# Tuning a nanobody against a Fusobacterium VOC domain-containing protein

The target was a VOC domain-containing protein from Fusobacterium.

Target sequence: MSIQFKLHHNGCAVKNLEKAIKYYVDVMGYEIYIPPFKFEEENIMVCFLKSPNENVLLELIEGIGDKSPIRKYIKQFNGGVYHSCYQVDDIYKAILYLKKYDFIPLKKKIMENDRYIAKYMLTPDNYLIEFIQVKEGNEL

Starting nanobody, numbered sequentially along the chain: EVQLVESGGGLVQAGGSLGLSCSASGLTVSTRPMGWYRQAPGKQREFVARILSSGSTKYADTVKGRFTISRDNAKNTVYLQMNSLKPEDTAVYYCSSARGIYGDYWGQGTLVTVSS

In silico complex, binder last:
Amino acid sequence: MSIQFKLHHNGCAVKNLEKAIKYYVDVMGYEIYIPPFKFEEENIMVCFLKSPNENVLLELIEGIGDKSPIRKYIKQFNGGVYHSCYQVDDIYKAILYLKKYDFIPLKKKIMENDRYIAKYMLTPDNYLIEFIQVKEGNEL
Amino acid sequence: EVQLVESGGGLVQAGGSLGLSCSASGLTVSTRPMGWYRQAPGKQREFVARILSSGSTKYADTVKGRFTISRDNAKNTVYLQMNSLKPEDTAVYYCSSARGIYGDYWGQGTLVTVSS
């Protein structure tokens, strides 16, 4: 049995969301998929952009306040890809499979809403990857 | 503040039709994914239909050919036309707007009852 991993989006930490949206849209031809919104639970501003040539999203994330993990990431690394997200057909099977290869599940429980089931894991080299199972109707 | 307000629910006989509306404020329906979900008593909320900013639509298999999602950008309103209704379509219908993996904005819901 083979588990397929499809890149769904990259989460990119940015210092200023409006400025980043502008250059991705105006210079690189991205289109706004979900306009900016505040997610208060994690103290972030988020925007999803869609590549004009690929069926992959770019998630731009700006931290709000000094205690945001995004602000800490910016302080340490000056920006960049904070995580990648891969789509799988069955997230529970994927988690079991990945644990055999030393991927480490983060202690946050599986996140589920009406669109997705999601889990953050670390690669053996400590890269943050989000795995999602996309529920009916939410395909790109 | 985002508000989604559904209307048009009610009682209808099997085989009948009903149109639902979702009036939005605090967001623009033409710039983002908009959708309809439904929840029958004792069941999980399930996908019904969605429309992307491009106009691309998708439907749950259980409603294909019977339901049509549309929008009126000037009125900032999304619609769900429901034809050939069945008792299994009885549910509270919710309008939604996506925030990716961060959950949706939801309306309060409108009850549709399909009598046999």

All structures and binding effects described here were computed, not measured.

## 1. p.Arg32Leu

The binder's Arg32, in CDR1, rested against target Pro35. With p.Arg32Leu in place, the prediction left the starting design as by far the better binder. The variant could not be placed reliably on the target and was dropped. This position may need arginine's reach or polarity, which leucine lacks.

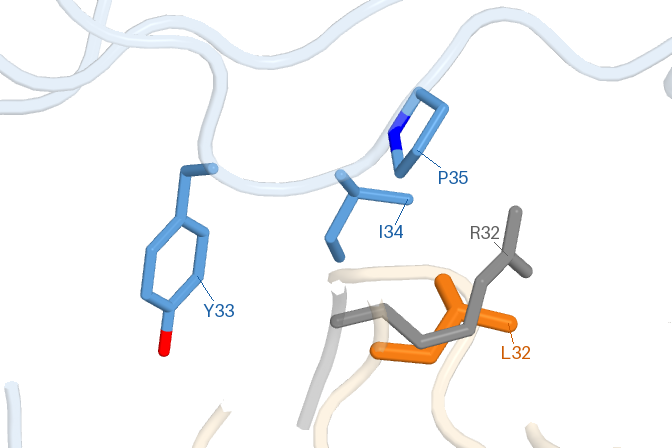
The p.Arg32Leu site, with the old side chain in gray, the new one in orange, and target Tyr33, Ile34 and Pro35 in blue. These views use one predicted model apiece and draw its polar contacts as dashes; the text counts only contacts that most of the models share.

## 2. p.Tyr102Gln

In the binder's CDR3, Tyr102 nestled among target Phe37, Phe39, Ile44, Val46 and Phe48, and both touched and hydrogen-bonded to Glu59. The p.Tyr102Gln variant was predicted to be far less able to bind. No trustworthy complex emerged, probably because glutamine can form hydrogen bonds but cannot fill a greasy pocket as an aromatic ring does.

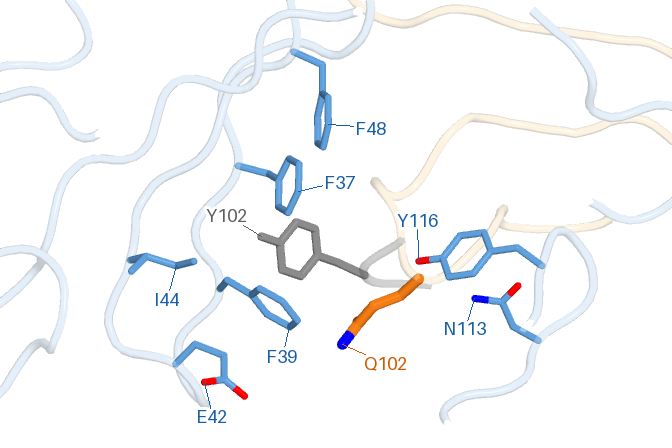
The p.Tyr102Gln site with target residues including Phe37, Phe39, Ile44 and Phe48.

## 3. p.Ile101Glu

Next door in CDR3, Ile101 leaned on target Tyr116 and made a backbone hydrogen bond to Asn113. When p.Ile101Glu went into the binder, predicted affinity rose, and this became the best design so far.

Glu101 exchanged those contacts for a hydrogen bond to target His9. That bond may have outweighed the cost of bringing a negative charge near the target's Glu59 and Glu130.

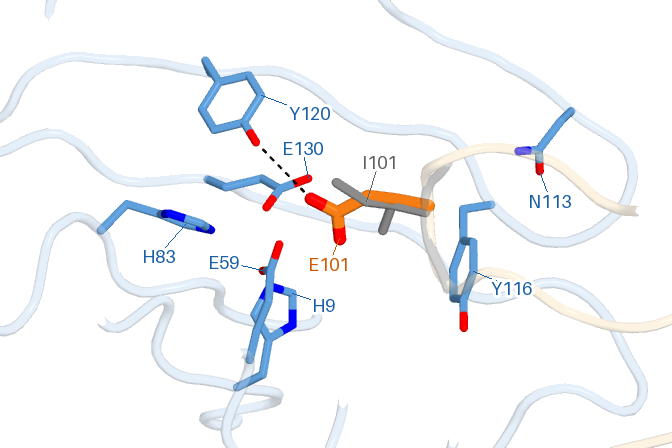
The p.Ile101Glu site with target residues including His9, Glu59, Asn113, Tyr116 and Glu130.

## 4. p.Arg99Tyr

The binder's Arg99, also in CDR3, lay against target Phe37. In modelled binding, the p.Arg99Tyr variant was impaired relative to the best design so far. Tyrosine still touched Phe37, so the contacts did not explain the decline, and arginine stayed.

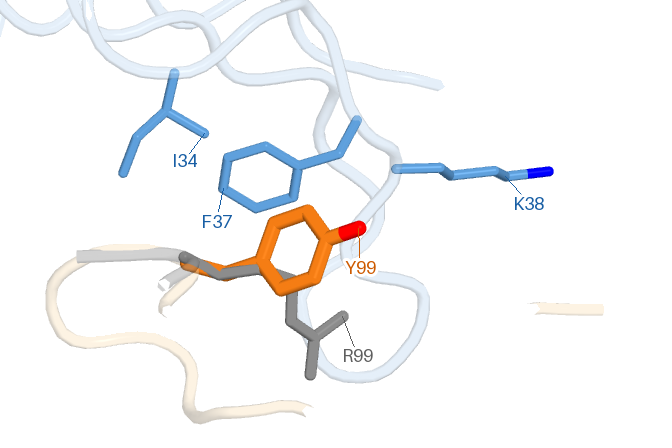
The p.Arg99Tyr site beside target Ile34, Phe37 and Lys38.

## 5. p.Arg99Gln

The mutation p.Arg99Gln put a neutral amide where the binder's arginine met target Phe37. With this change, the best design so far remained the better predicted binder.

Gln99 kept the Phe37 contact, and binder Arg50 gained a hydrogen bond to the backbone of target Glu139. Since neither tyrosine nor glutamine matched arginine, the positive charge may have mattered.

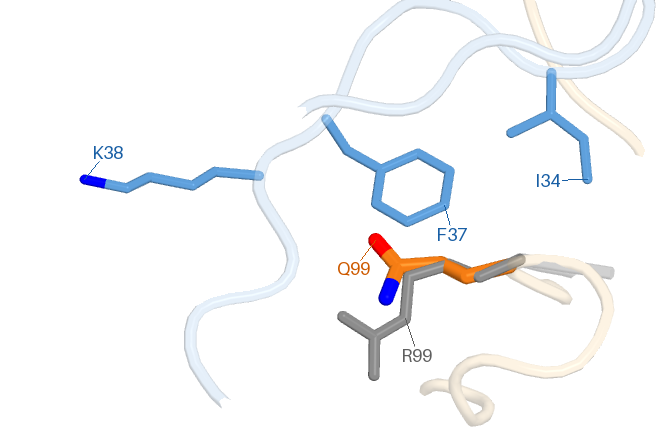
Target Ile34, Phe37 and Lys38 around p.Arg99Gln.

## 6. p.Tyr102Asn

With p.Tyr102Asn, a short amide replaced the binder ring that sat in the target's hydrophobic pocket and bonded to Glu59. The variant was expected to be much less able to bind. Its position on the target was uncertain, and asparagine was probably too small and polar for the pocket.

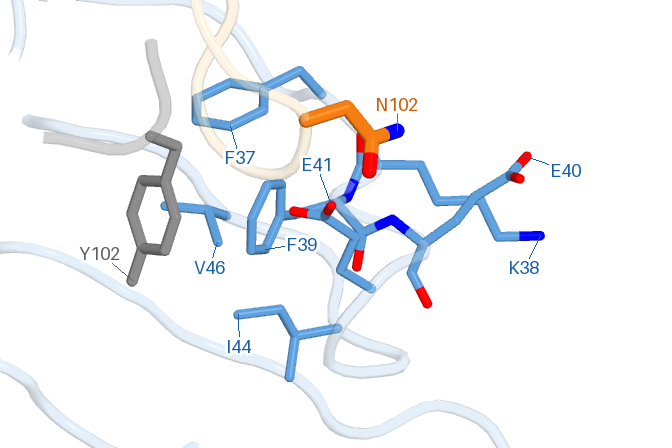
The p.Tyr102Asn variant laid onto the earlier design's pose, near target Phe37, Phe39, Ile44 and Val46.

## 7. p.Gly100Tyr

Gly100, in the binder's CDR3, only grazed target Ile34, Phe48, Arg115 and Tyr116. When p.Gly100Tyr was introduced, computed affinity fell sharply, so glycine was retained.

Tyr100 contacted target His8, Tyr33, Ile34, Phe48, Leu57 and Tyr116, and both it and binder Glu101 made backbone hydrogen bonds to Tyr116. Binder Arg45 also settled against target Asp114. These gains did not account for the result. Perhaps the loop needed glycine's backbone freedom, or the ring crowded the site.

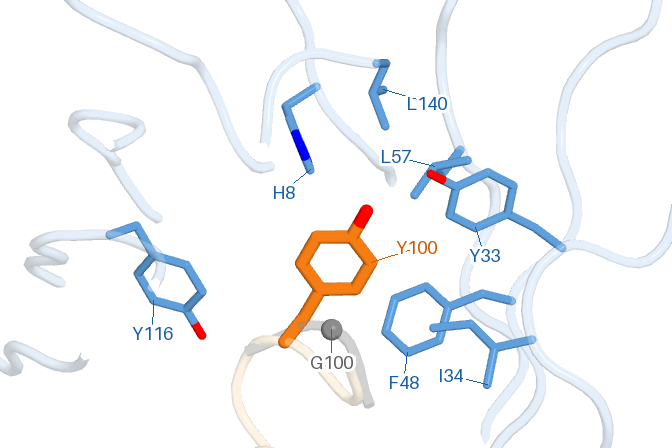
The p.Gly100Tyr site with target residues including His8, Tyr33, Ile34, Phe48, Leu57 and Tyr116.

## 8. p.Ala98Asp

The binder's Ala98, in CDR3, touched target Arg115. In predicted binding, the p.Ala98Asp variant was essentially unchanged, and it was not carried forward.

Asp98 kept that contact, added a salt bridge to Arg115 and reached target Ile34. The cost of stripping water from a carboxylate may have cancelled the benefit of the new charge pair.

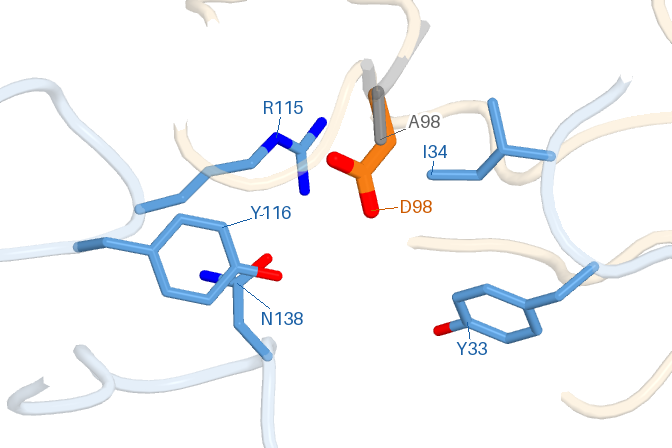
The p.Ala98Asp site with target residues including Ile34 and Arg115.

## 9. p.Asp104Glu

Asp104, late in the binder's CDR3, lay against target Arg115 and formed a salt bridge with it. Once p.Asp104Glu was made, the best design so far was outperformed in the prediction. Glu104 was carried forward alongside Glu101.

The longer side chain preserved the salt bridge, touched target Asn113 and hydrogen-bonded to the backbone of Asp114. That extra reach plausibly made up for sitting near Asp114's negative charge. Elsewhere, binder Pro33, Leu52 and Lys58 lost their packing against target Ile34, Tyr33 and Gly137, respectively.

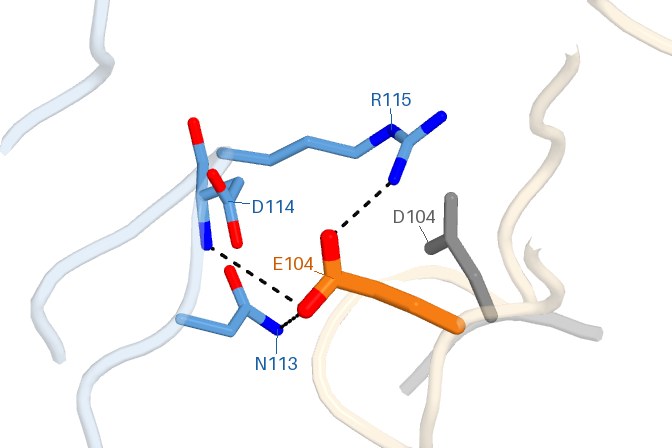
The p.Asp104Glu site beside target Asn113, Asp114 and Arg115.

## 10. p.Arg99Leu

The mutation p.Arg99Leu offered target Phe37 a branched hydrocarbon in place of the binder's arginine. This was predicted to leave the nanobody far less able to bind. There was no dependable structure to inspect, but the result suggested that hydrophobicity alone could not replace arginine.

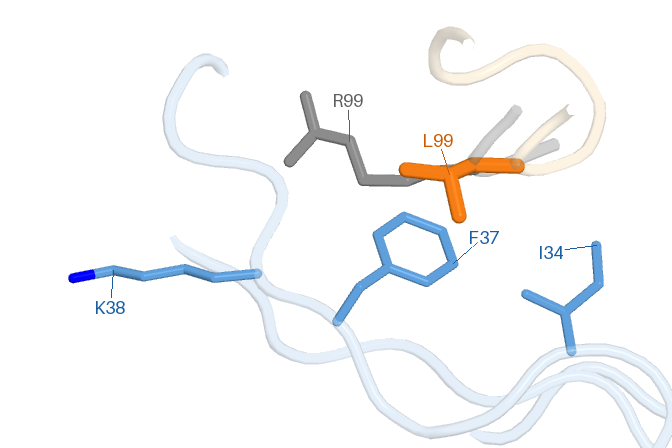
The p.Arg99Leu site with target Ile34, Phe37 and Lys38.

## 11. p.Ser97Gly

Ser97, near the start of the binder's CDR3, made only glancing contact with target Arg115. When p.Ser97Gly went in, modelled affinity fell, and serine stayed.

Gly97 had no lasting target contact, and neighbouring Ser96 lost its hydrogen bond to Arg115. Binder Glu104 shifted its packing from target Asn113 to Arg115 and moved away from Asp114's charge. Serine may have steadied the loop and so positioned its neighbours.

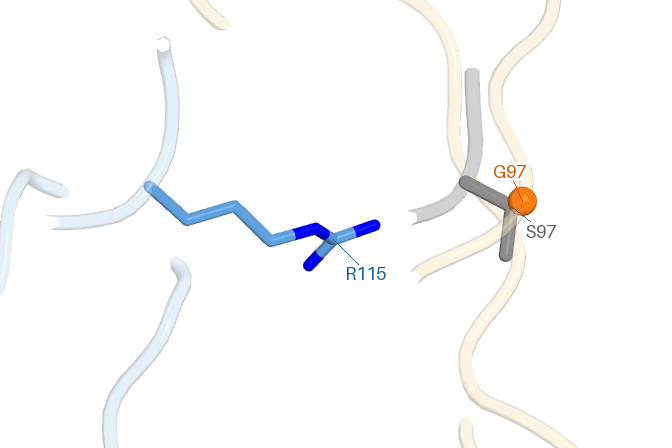
The p.Ser97Gly site next to target Arg115.

## 12. p.Arg99Ala

With p.Arg99Ala, the binder side chain lying against target Phe37 shrank to a methyl group. Binding-wise, the variant was predicted to be impaired, and it was set aside.

Even alanine touched Phe37, while binder Glu104 gained contact with target Asp114. Every replacement tried at position 99 removed a positive charge, a possible common cause, although no salt bridge was seen to support that idea.

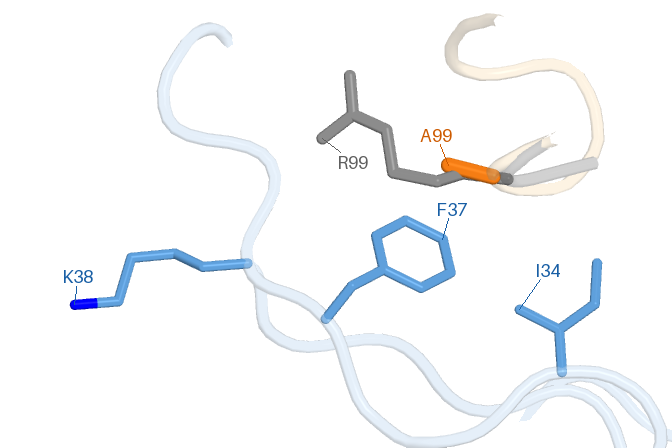
Target Ile34, Phe37 and Lys38 around p.Arg99Ala.

## 13. p.Arg50Tyr

The binder's Arg50, in CDR2, brushed target Gly137 and Glu139. With p.Arg50Tyr applied, the best design so far remained much the stronger predicted binder. The variant had no convincing placement. Losing a positive charge near Glu139, or adding a rigid ring, might have mattered, but such light contacts gave little evidence.

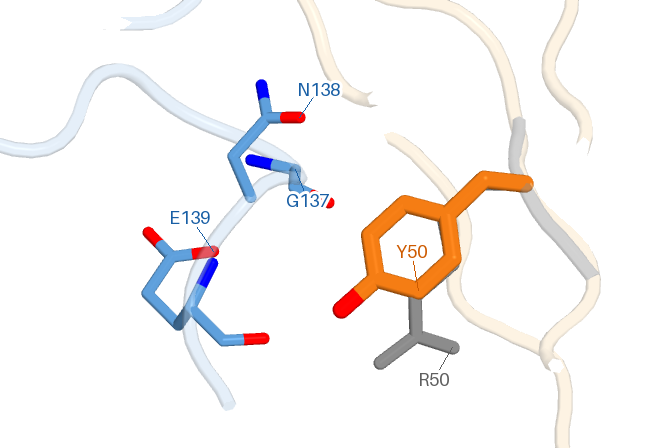
The p.Arg50Tyr variant laid onto the earlier design's pose, beside target Gly137, Asn138 and Glu139.

## 14. p.Leu52Tyr

Leu52, also in the binder's CDR2, sat just within reach of target Tyr33. The p.Leu52Tyr variant was computed to be far less able to bind and was discarded. Its complex was too uncertain to interpret, though there may have been no room for the larger side chain.

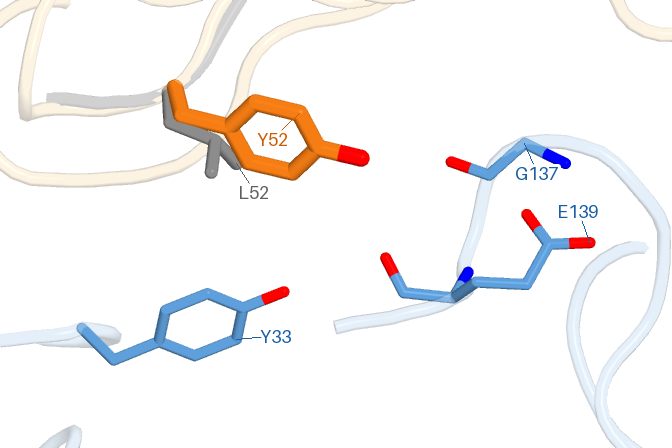
The p.Leu52Tyr variant overlaid on the earlier design's pose, with target Tyr33, Gly137 and Glu139.

## 15. p.Lys58Ser

Lys58, in the binder's CDR2, formed a salt bridge with target Glu139. When p.Lys58Ser was put in, predicted affinity dropped steeply, so lysine was kept.

Serine found no steady partner, and the nanobody shifted. Binder Pro33 moved from target Tyr33 to Glu139, binder Tyr37 switched its hydrogen bond from target Asn138 to Asp114, and binder Arg50 replaced Arg45 in the salt bridge to Asp114. Lys58 thus seemed to help set the binder's orientation.

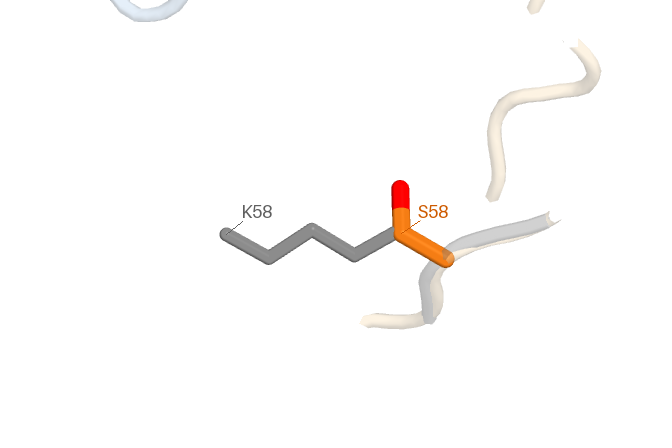
The p.Lys58Ser site with the old binder laid onto the new pose and no target residue close enough to draw.

## 16. p.Tyr102Val

The mutation p.Tyr102Val put a small hydrophobic side chain where the binder's tyrosine met the target's phenylalanine-rich pocket and Glu59. In predicted binding, the variant was severely impaired. No reliable binding arrangement emerged. Together with the glutamine and asparagine variants, this suggested that the pocket needed a large ring, perhaps with its hydroxyl too.

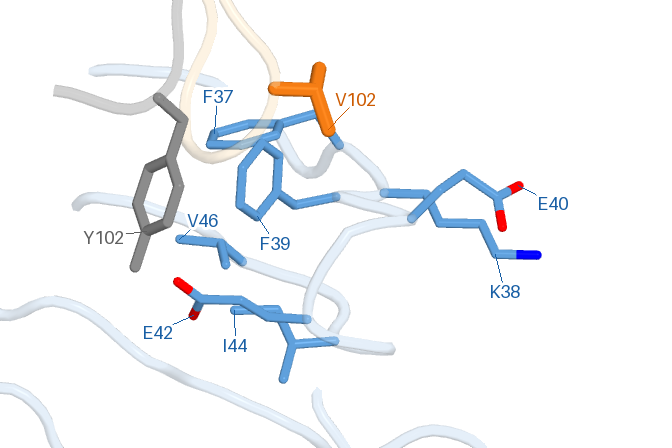
The p.Tyr102Val variant overlaid on the earlier design's pose, near target Phe37, Phe39, Ile44 and Val46.

## The final design and what the predictions favored

The best design overall was variant 9, carrying p.Ile101Glu/p.Asp104Glu. It was predicted to bind far better than the starting nanobody, with a confidently modelled interface.

Final sequence: EVQLVESGGGLVQAGGSLGLSCSASGLTVSTRPMGWYRQAPGKQREFVARILSSGSTKYADTVKGRFTISRDNAKNTVYLQMNSLKPEDTAVYYCSSARGEYGEYWGQGTLVTVSS

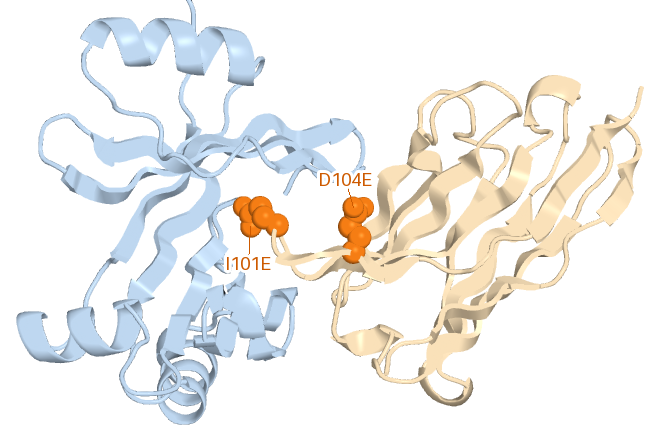
The whole final complex, with the target in pale blue, the binder in pale orange and the side chains changed by p.Ile101Glu/p.Asp104Glu as orange spheres.

The predictions favored tyrosine at binder position 102, with its ring among target Phe37, Phe39, Ile44, Val46 and Phe48 and a hydrogen bond to Glu59. They preferred arginine at 99, against target Phe37, and glutamate at 104, long enough to engage both target Arg115 and the Asp114 backbone. Glutamate also beat isoleucine at 101, for less certain reasons: in the final model it touched target Ile132 and remained near Glu130, without the earlier His9 bond.

Around this core, binder Lys58 paired with target Glu139, and binder Ser96 and Ala98 met Arg115. The framework contributed too, though it was never varied: Arg45 and Trp106 engaged target Asp114, Tyr37 bonded to Asn138, and Phe47 lay against Glu136 and Gly137.

The models argued against shrinking binder Tyr102, replacing the positive residues at 32, 50, 58 or 99, or trimming Ser97 to glycine. They also disfavored tyrosine at the lightly touching positions 50, 52 and 100, even where it added contacts.